FurA is a bacterial member of the Fur family of metal-sensing gene regulators. The site is mostly helical and mixes hydrophobic patches with charged side chains. All structures and binding effects here are computational predictions, with no experimental measurements behind them.

Target sequence: MKSQKTRFETIIQKLRDNGHKITPQRIAIVKIIAKSIGHPSVEDIYHQIKIDFPTMSLATVYRNIVLIKSLGEVLELGFPDGSNRYDGNKPYPHPHVICIKCKKIVDPDLDSLDNMTKEVEEETNFKILNHRLDFFGICSNCLAKKV

Starting binder: SRERLFEITMRRFQRKHGRVDPKDLARLEELARIALEIWEELGASNVSPRRVVRIVLDGLFLYYFLKQRGEPFTEEEFREQARELFSVAKRQAQ

The predicted pose of the binder on its target:
């Protein structure tokens, strides 16, 4: 049996360790955040939650996201239009590709990132601890539609 | 100092959101001071100034986000969030 914790289990344990109650509503929010493959906004998470919890407030969803962020378990992605997206699957800095038309976000798998980091260290004599790297473009679906 | 943290917080809020209705700005300033009072009441002086500003900003962003959407958010809910976040931050700074 593997001993590796899922993202969901990690977030739940972190909440428990910090004295936070684990309610059915909170479990539902954490499940969406832990999977967050599509980099959801607060509204995206809220709309998903309301299917099973129709009386859930937007405030409650947002408060839980901020709490999880304060625990270091979700990455907040700030965009030029002032909107935010969230990634609880990879809650650490990593590259993103954003479609400027439909706002789709994907995580690129960059084989050359380690080499680029080494080059920067050699050129500057800095030890590089992390990075911010976003690409803005037009996704294949939007290119096909000429929008 | 508390007043310096207030000034930094409000400057960063206005940088993010630009021009804000004066009535909303007055309310946001009031809420920022409430959050800083909670920081002091909890004895969270070990929390870095940057983290204090972030926590206060998170509360202001939440309030403003909900206000713009016509969603309810009470002062007591704001206070509860501030206590929660400063308690986490205080523990993490030990």
């Amino acid at each position: 049996m593997k001993s590796q914790k899922t993202r969901f289990e990690t977030i739940i344990q972190k909440l428990r360790d910090n004295g936070h109650k684990i309610t059915p509503q909170r479990i539902a929010i954490v499940k969406i955040i832990a999977k967050s493959i599509g980099h959801p906004s607060v509204e995206d998470i809220y709309h998903q939650i309301k299917i099973d919890f129709p009386t859930m407030s937007l405030a409650t969803v947002y408060r839980n996201i901020v709490l999880i962020k304060s625990l270091g378990e979700v990455l907040e992605l700030g965009f030029p239009d002032g909107s935010n997206r969230y990634d609880g699957n990879k809650p650490y800095p990593h590259p993103h590709v954003i479609c400027i038309k439909c706002k789709k976000i994907v995580d690129p798998d960059l084989d050359s990132l380690d080499n680029m980091t080494k080059e920067v260290e050699e050129e500057t004599n800095f030890k590089i601890l992390n990075h911010r790297l976003d690409f803005f473009g037009i996704c294949s679906n939007c290119l096909a539609k000429k929008v | 100092s508390r007043e310096r943290l207030f000034e930094i917080t409000m400057r960063r809020f206005q940088r993010k959101h630009g021009r804000v209705d004066p009535k909303d700005l007055a309310r946001l300033e009031e809420l920022a001071r409430i959050a800083l009072e909670i920081w002091e009441e909890l004895g969270a002086s070990n929390v870095s100034p940057r983290r204090v500003v972030r926590i206060v900003l998170d509360g202001l962003f939440l309030y403003y986000f909900l206000k713009q959407r016509g969603e309810p958010f009470t002062e007591e809910e704001f206070r509860e969030q501030a206590r929660e976040l400063f308690s986490v931050a205080k523990r993490q700074a030990q």

The binder faces the target's Leu58 to Leu71 stretch and nearby residues, mainly through helices 3 and 4. Each mutant is built on and compared with the template, the best design so far.

R91K/Q92V alters helix 4, where Arg91 grazes the target's Asn18 and Gln92 hydrogen-bonds to the backbone of its Ser70. With both changes in place, predicted binding falls. Lys91 brushes Asp17 and Asn18, while Val92 makes no lasting contact. The lost hydrogen bond may matter, though neither change is tested alone.

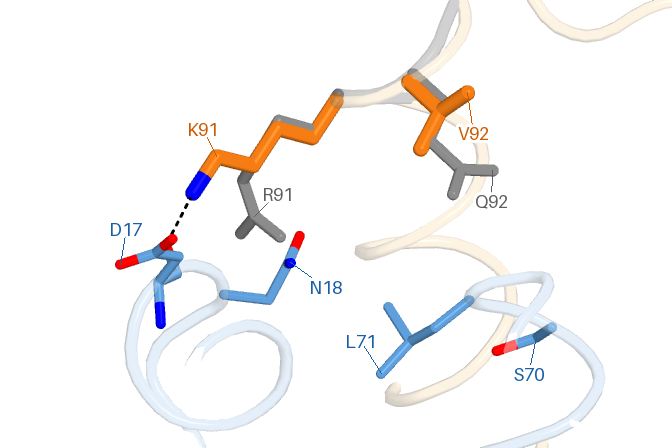
R91K/Q92V beside target Asp17, Asn18, Ser70 and Leu71, with old side chains gray, new ones orange and target residues blue. The close-ups each come from a single predicted structure, whose polar contacts are dashed; some don't hold up in repeat predictions, and the text doesn't count them.

F65M replaces a helix 3 ring that rests against the target's Val42, Glu43, Leu58 and Tyr62. In simulations, the mutant is predicted to bind less favorably than the template. Met65 keeps only Tyr62, suggesting that a slim chain cannot cover this broad patch.

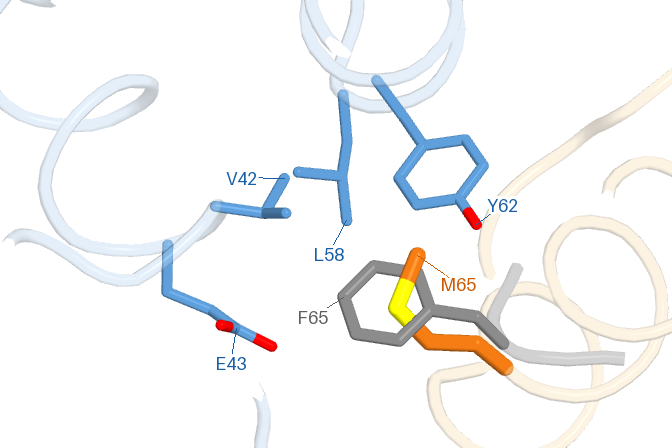
F65M beside target Val42, Glu43, Leu58 and Tyr62.

L62F/Q81S changes Leu62 in helix 3, which lies against the target's Tyr62 and Arg63, and Gln81 in helix 4, which skims Arg63 and Val66. According to the model, the pair decreases binding. Phe62 reaches Ala59 and keeps Tyr62 but loses Arg63, which now meets the binder's Ser81 and forms a salt bridge with its Glu84. The rigid ring may fit poorly, but Ser81 could also be responsible.

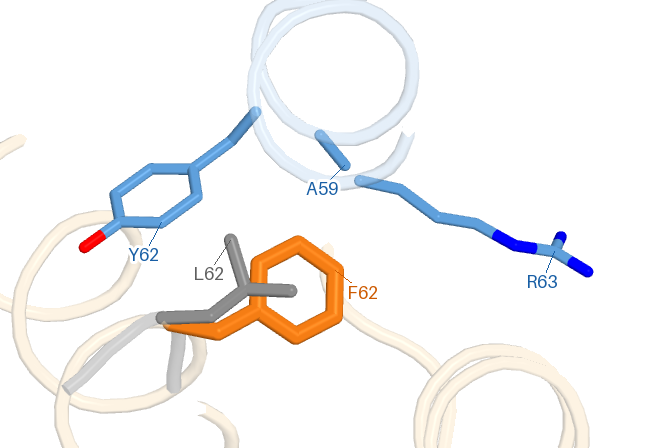
L62F beside target Ala59, Tyr62 and Arg63.

D58H replaces a helix 3 aspartate that touches the target's Val66 and forms a salt bridge with its Lys69. Predicted binding drops sharply, and the binder cannot be placed reliably. Histidine is bulkier and lacks the negative charge that probably anchors this spot.

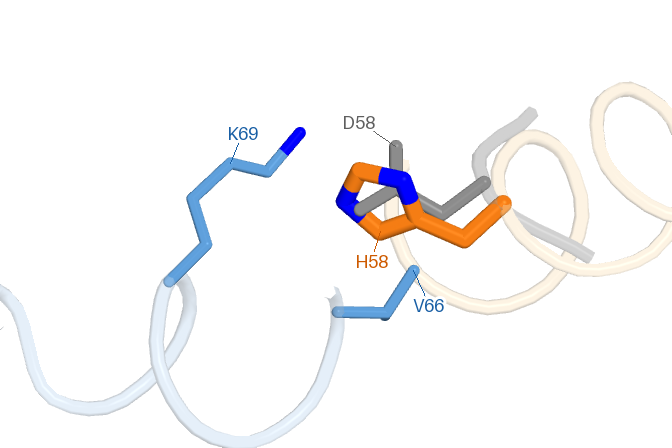
D58H beside target Val66 and Lys69.

D58Q puts a neutral amide in place of the same partner of Val66 and Lys69. The mutant is computed to bind far less favorably than the template, again with an uncertain pose. Polarity alone apparently cannot replace the short, charged aspartate.

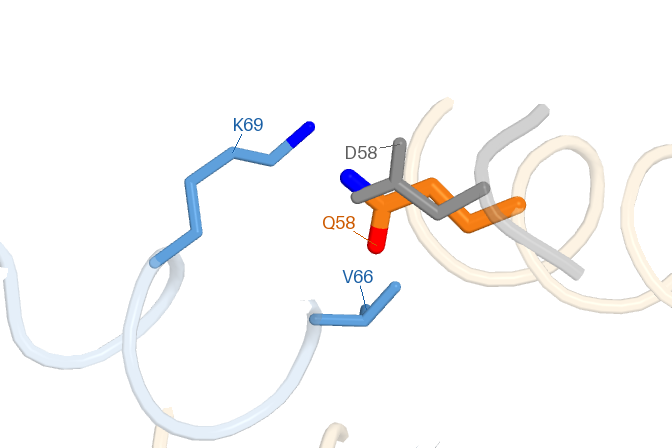
D58Q beside target Val66 and Lys69.

K16N shortens a helix 1 residue that leans on the target's Gly82. In the model, this weakens binding. Asn16 has no persistent partner, probably because it lacks lysine's reach.

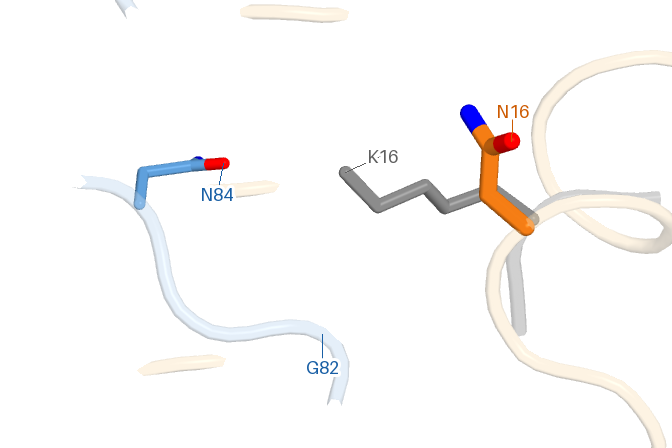
K16N beside target Gly82 and Asn84.

L62M swaps the leucine lying against the target's Tyr62 and Arg63 for an unbranched side chain. With it in place, predicted binding rises. Met62 keeps both neighbors and adds Ala59, so its flexibility may let it follow the surface better than leucine or phenylalanine. This mutant becomes the template.

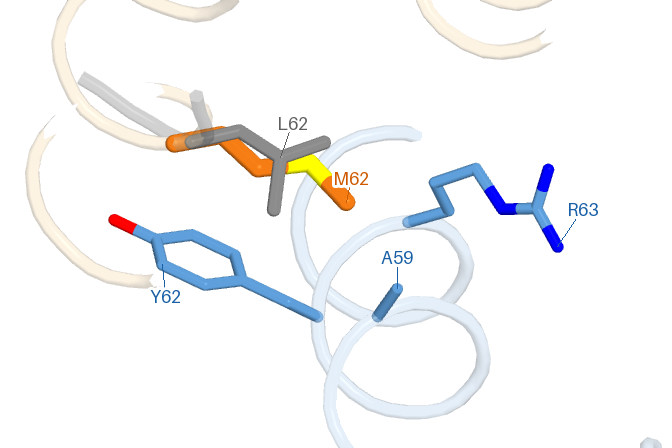
L62M beside target Ala59, Tyr62 and Arg63.

F65W/E77D enlarges the ring facing the target's Val42, Glu43, Leu58 and Tyr62, and shortens Glu77 in helix 4, which grazes Arg63. In simulations, the mutant is predicted to bind much less favorably than the template, and its placement is unreliable. Tryptophan may be too large here, although a contribution from Asp77 cannot be excluded.

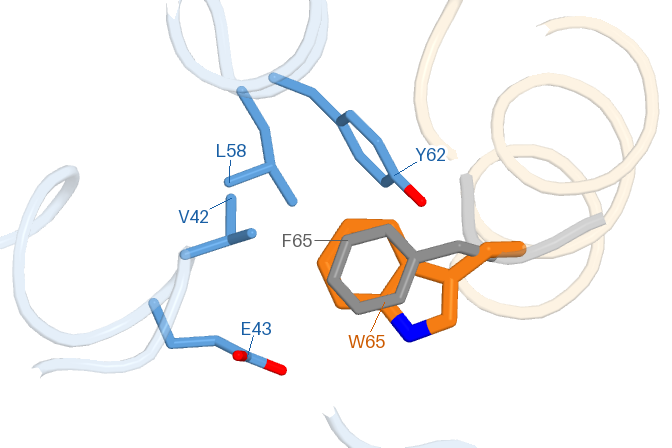
F65W beside target Val42, Glu43, Leu58 and Tyr62.

L66K replaces a helix 3 leucine that covers the target's Leu58 and Ala59. According to the model, it greatly decreases binding and leaves no trustworthy pose. Burying a charge against this nonpolar patch is the likely cost.

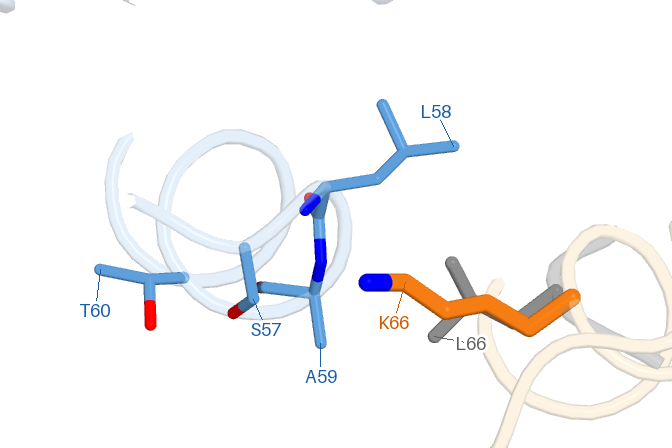
L66K, overlaid on the template's pose, beside target Ser57, Leu58, Ala59 and Thr60.

E7R/Q81F changes Glu7 in helix 1, which has no regular target partner, and Gln81, which skims the target's Arg63 and Val66. Predicted binding stays about level. Arg7 remains uninvolved, while Phe81 settles against both residues. The target's Ala59 trades the binder's Met62 for its Phe73, so gains and losses may cancel. Neither change is kept.

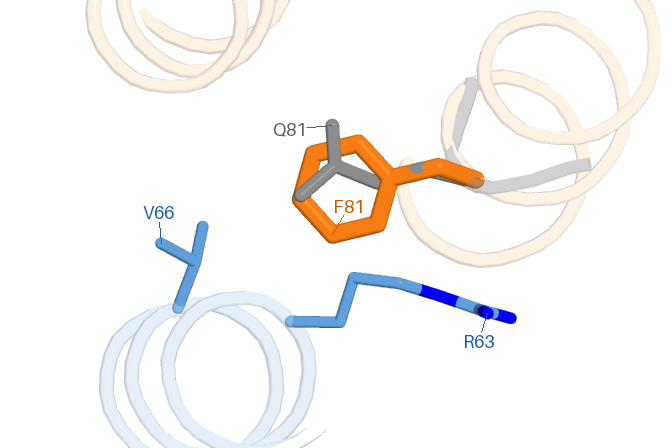
Q81F beside target Arg63 and Val66.

F61N/R69L alters helix 3, where Phe61 brushes the target's Tyr62 and Arg69 forms a salt bridge with its Glu43. The mutant is expected from simulations to bind less favorably than the template. Asn61 still brushes Tyr62, but Leu69 only grazes Glu43 and Leu58. The binder's Met62 shifts from Ala59 to Val66, and its Phe73 meets Arg63. The missing salt bridge is a plausible cause.

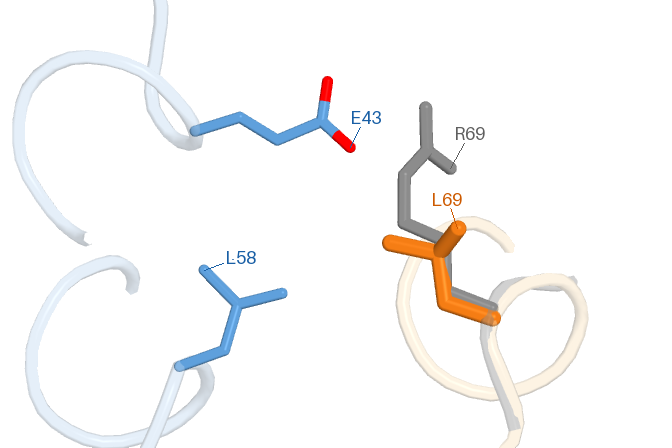
R69L beside target Glu43 and Leu58.

V88I enlarges a helix 4 residue that sits against the target's Leu71. In the model, binding is essentially unaffected. Ile88 makes the same contact, so its extra carbon seems to add little, and valine stays.

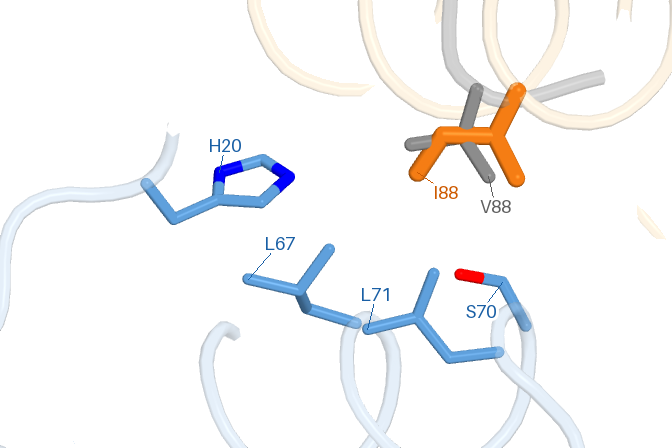
V88I beside target His20, Leu67, Ser70 and Leu71.

R51Q/R69K changes Arg51 in helix 3, which hydrogen-bonds to the backbone of the target's Ser70, and Arg69, the partner of its Glu43. With both in place, predicted binding holds roughly steady. Gln51 loses the bond, while Lys69 keeps the salt bridge and lies along Glu43 and Leu58. The binder's Met62 lets go of Ala59, and its Phe65 of Val42. Either positive side chain seems to serve at 69, but the template stands.

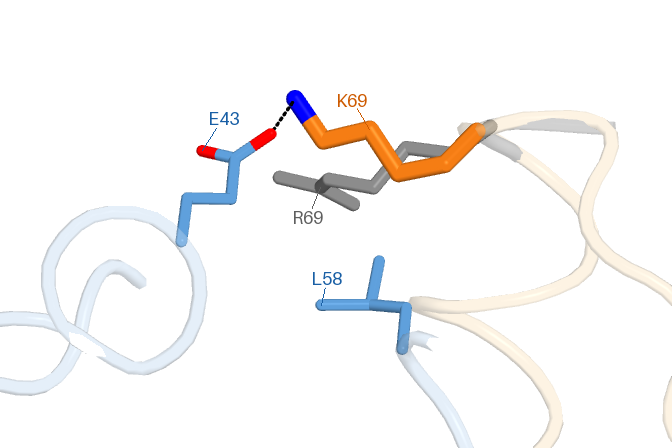
R69K beside target Glu43 and Leu58.

F61N/Q81L changes two marginal residues: Phe61, next to the target's Tyr62, and Gln81, next to its Arg63 and Val66. In simulations, the mutant is predicted to bind more favorably than the template. Asn61 and Leu81 touch the same neighbors just as lightly, so the contacts do not explain the gain, and neither change can be credited alone. Both are carried into the new template.

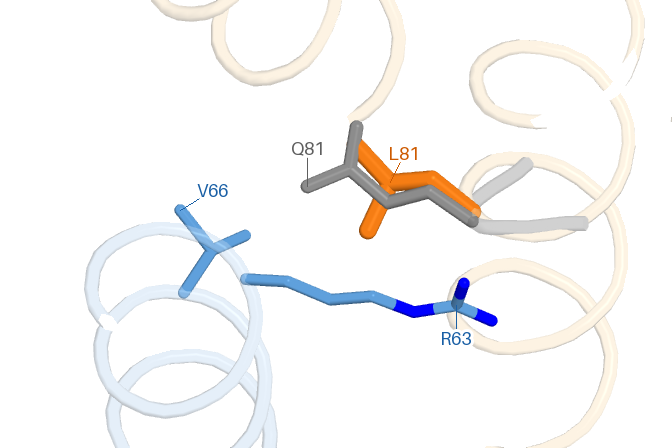
Q81L beside target Arg63 and Val66.

P49S/V88I changes Pro49 in helix 3, which has no lasting target contact, and Val88, the neighbor of the target's Leu71. According to the model, binding is about the same. Ser49 finds no partner and Ile88 stays on Leu71. The binder's Lys16 gains a hydrogen bond to the backbone of Gly82 without evident benefit, and the pair is dropped.

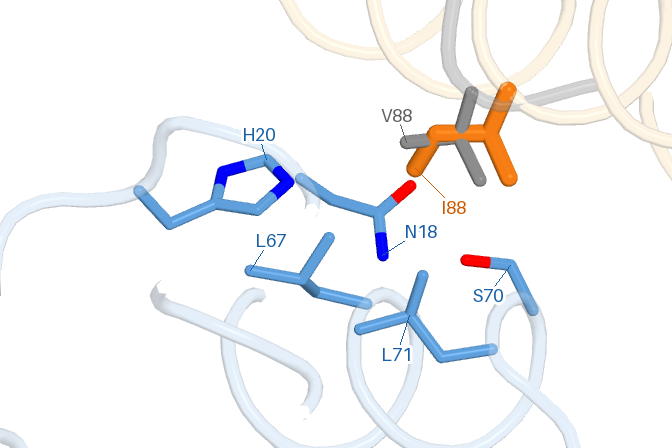
V88I beside target Asn18, His20, Leu67, Ser70 and Leu71.

V88S puts a small polar group in place of the valine against the target's Leu71. Predicted binding stays near the template's level. Ser88 instead hydrogen-bonds to His20. The binder's Glu84 gains a salt bridge with Arg26, its Leu85 meets Leu67, and its Asp58 no longer sits near the like-charged Glu76. These shifts may offset the lost packing, but the change is not kept.

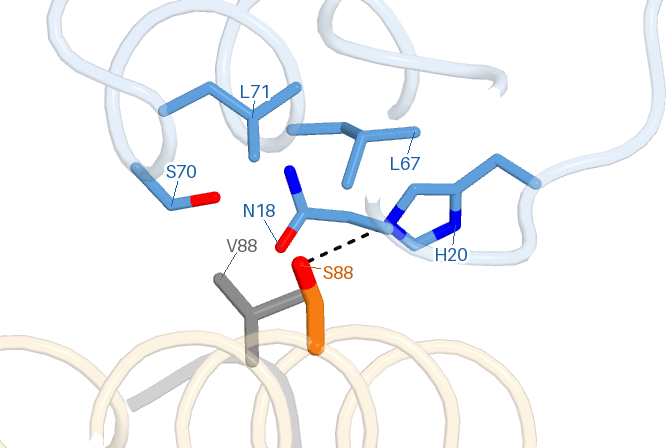
V88S beside target Asn18, His20, Leu67, Ser70 and Leu71.

V88I, now alone on the current template, again enlarges the valine beside the target's Leu71. The mutant is computed to bind about as favorably as the template. Ile88 simply preserves that contact, consistent with a tolerant position, and Val88 remains.

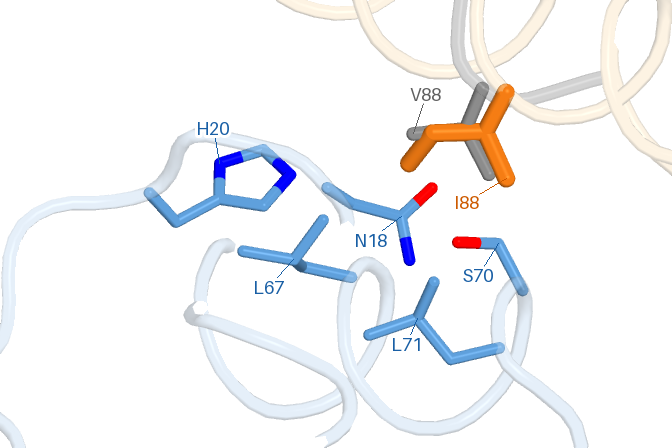
V88I beside target Asn18, His20, Leu67, Ser70 and Leu71.

The best design overall is F61N/L62M/Q81L. It is predicted to bind far better than the starting binder, and its interface is modelled with confidence.

Final binder: SRERLFEITMRRFQRKHGRVDPKDLARLEELARIALEIWEELGASNVSPRRVVRIVLDGLNMYYFLKQRGEPFTEEEFRELARELFSVAKRQAQ

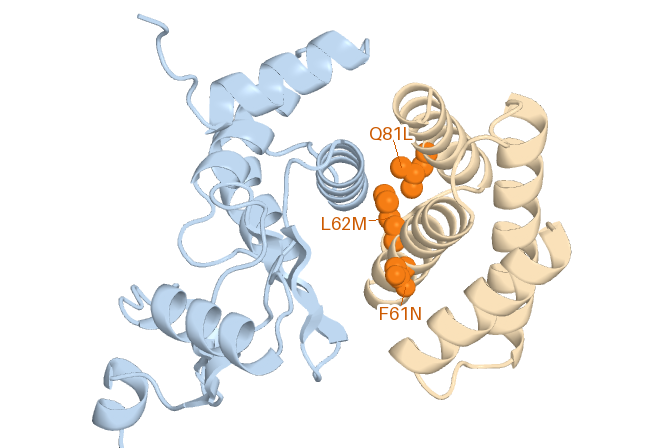
The whole final complex, with the target pale blue, the binder pale orange and side chains that differ from the start as orange spheres.

The predictions favor a binder whose helix 3 lays hydrophobic side chains between charged anchors. These are a flexible methionine at 62 against the target's Ala59, Tyr62 and Arg63, a phenylalanine at 65 across Val42, Glu43, Leu58 and Tyr62, and a nonpolar residue such as leucine at 66 over Leu58 and Ala59. The anchors are aspartate at 58 for the target's Lys69, and arginine or lysine at 69 for its Glu43.

In helix 4, the binder's Glu80 and Glu84 pair with the target's Arg63, and its Leu85 covers Val66, though these positions are not varied. Asn61 and Leu81 are favored as a pair, and position 88 accepts valine, isoleucine or serine.

The predictions argue most strongly against losing the aspartate at 58 or putting lysine at 66. They also disfavor methionine at 65 and asparagine in place of Lys16. Tryptophan at 65, phenylalanine at 62, leucine at 69 and valine at 92 warrant caution, although each appears only alongside another change.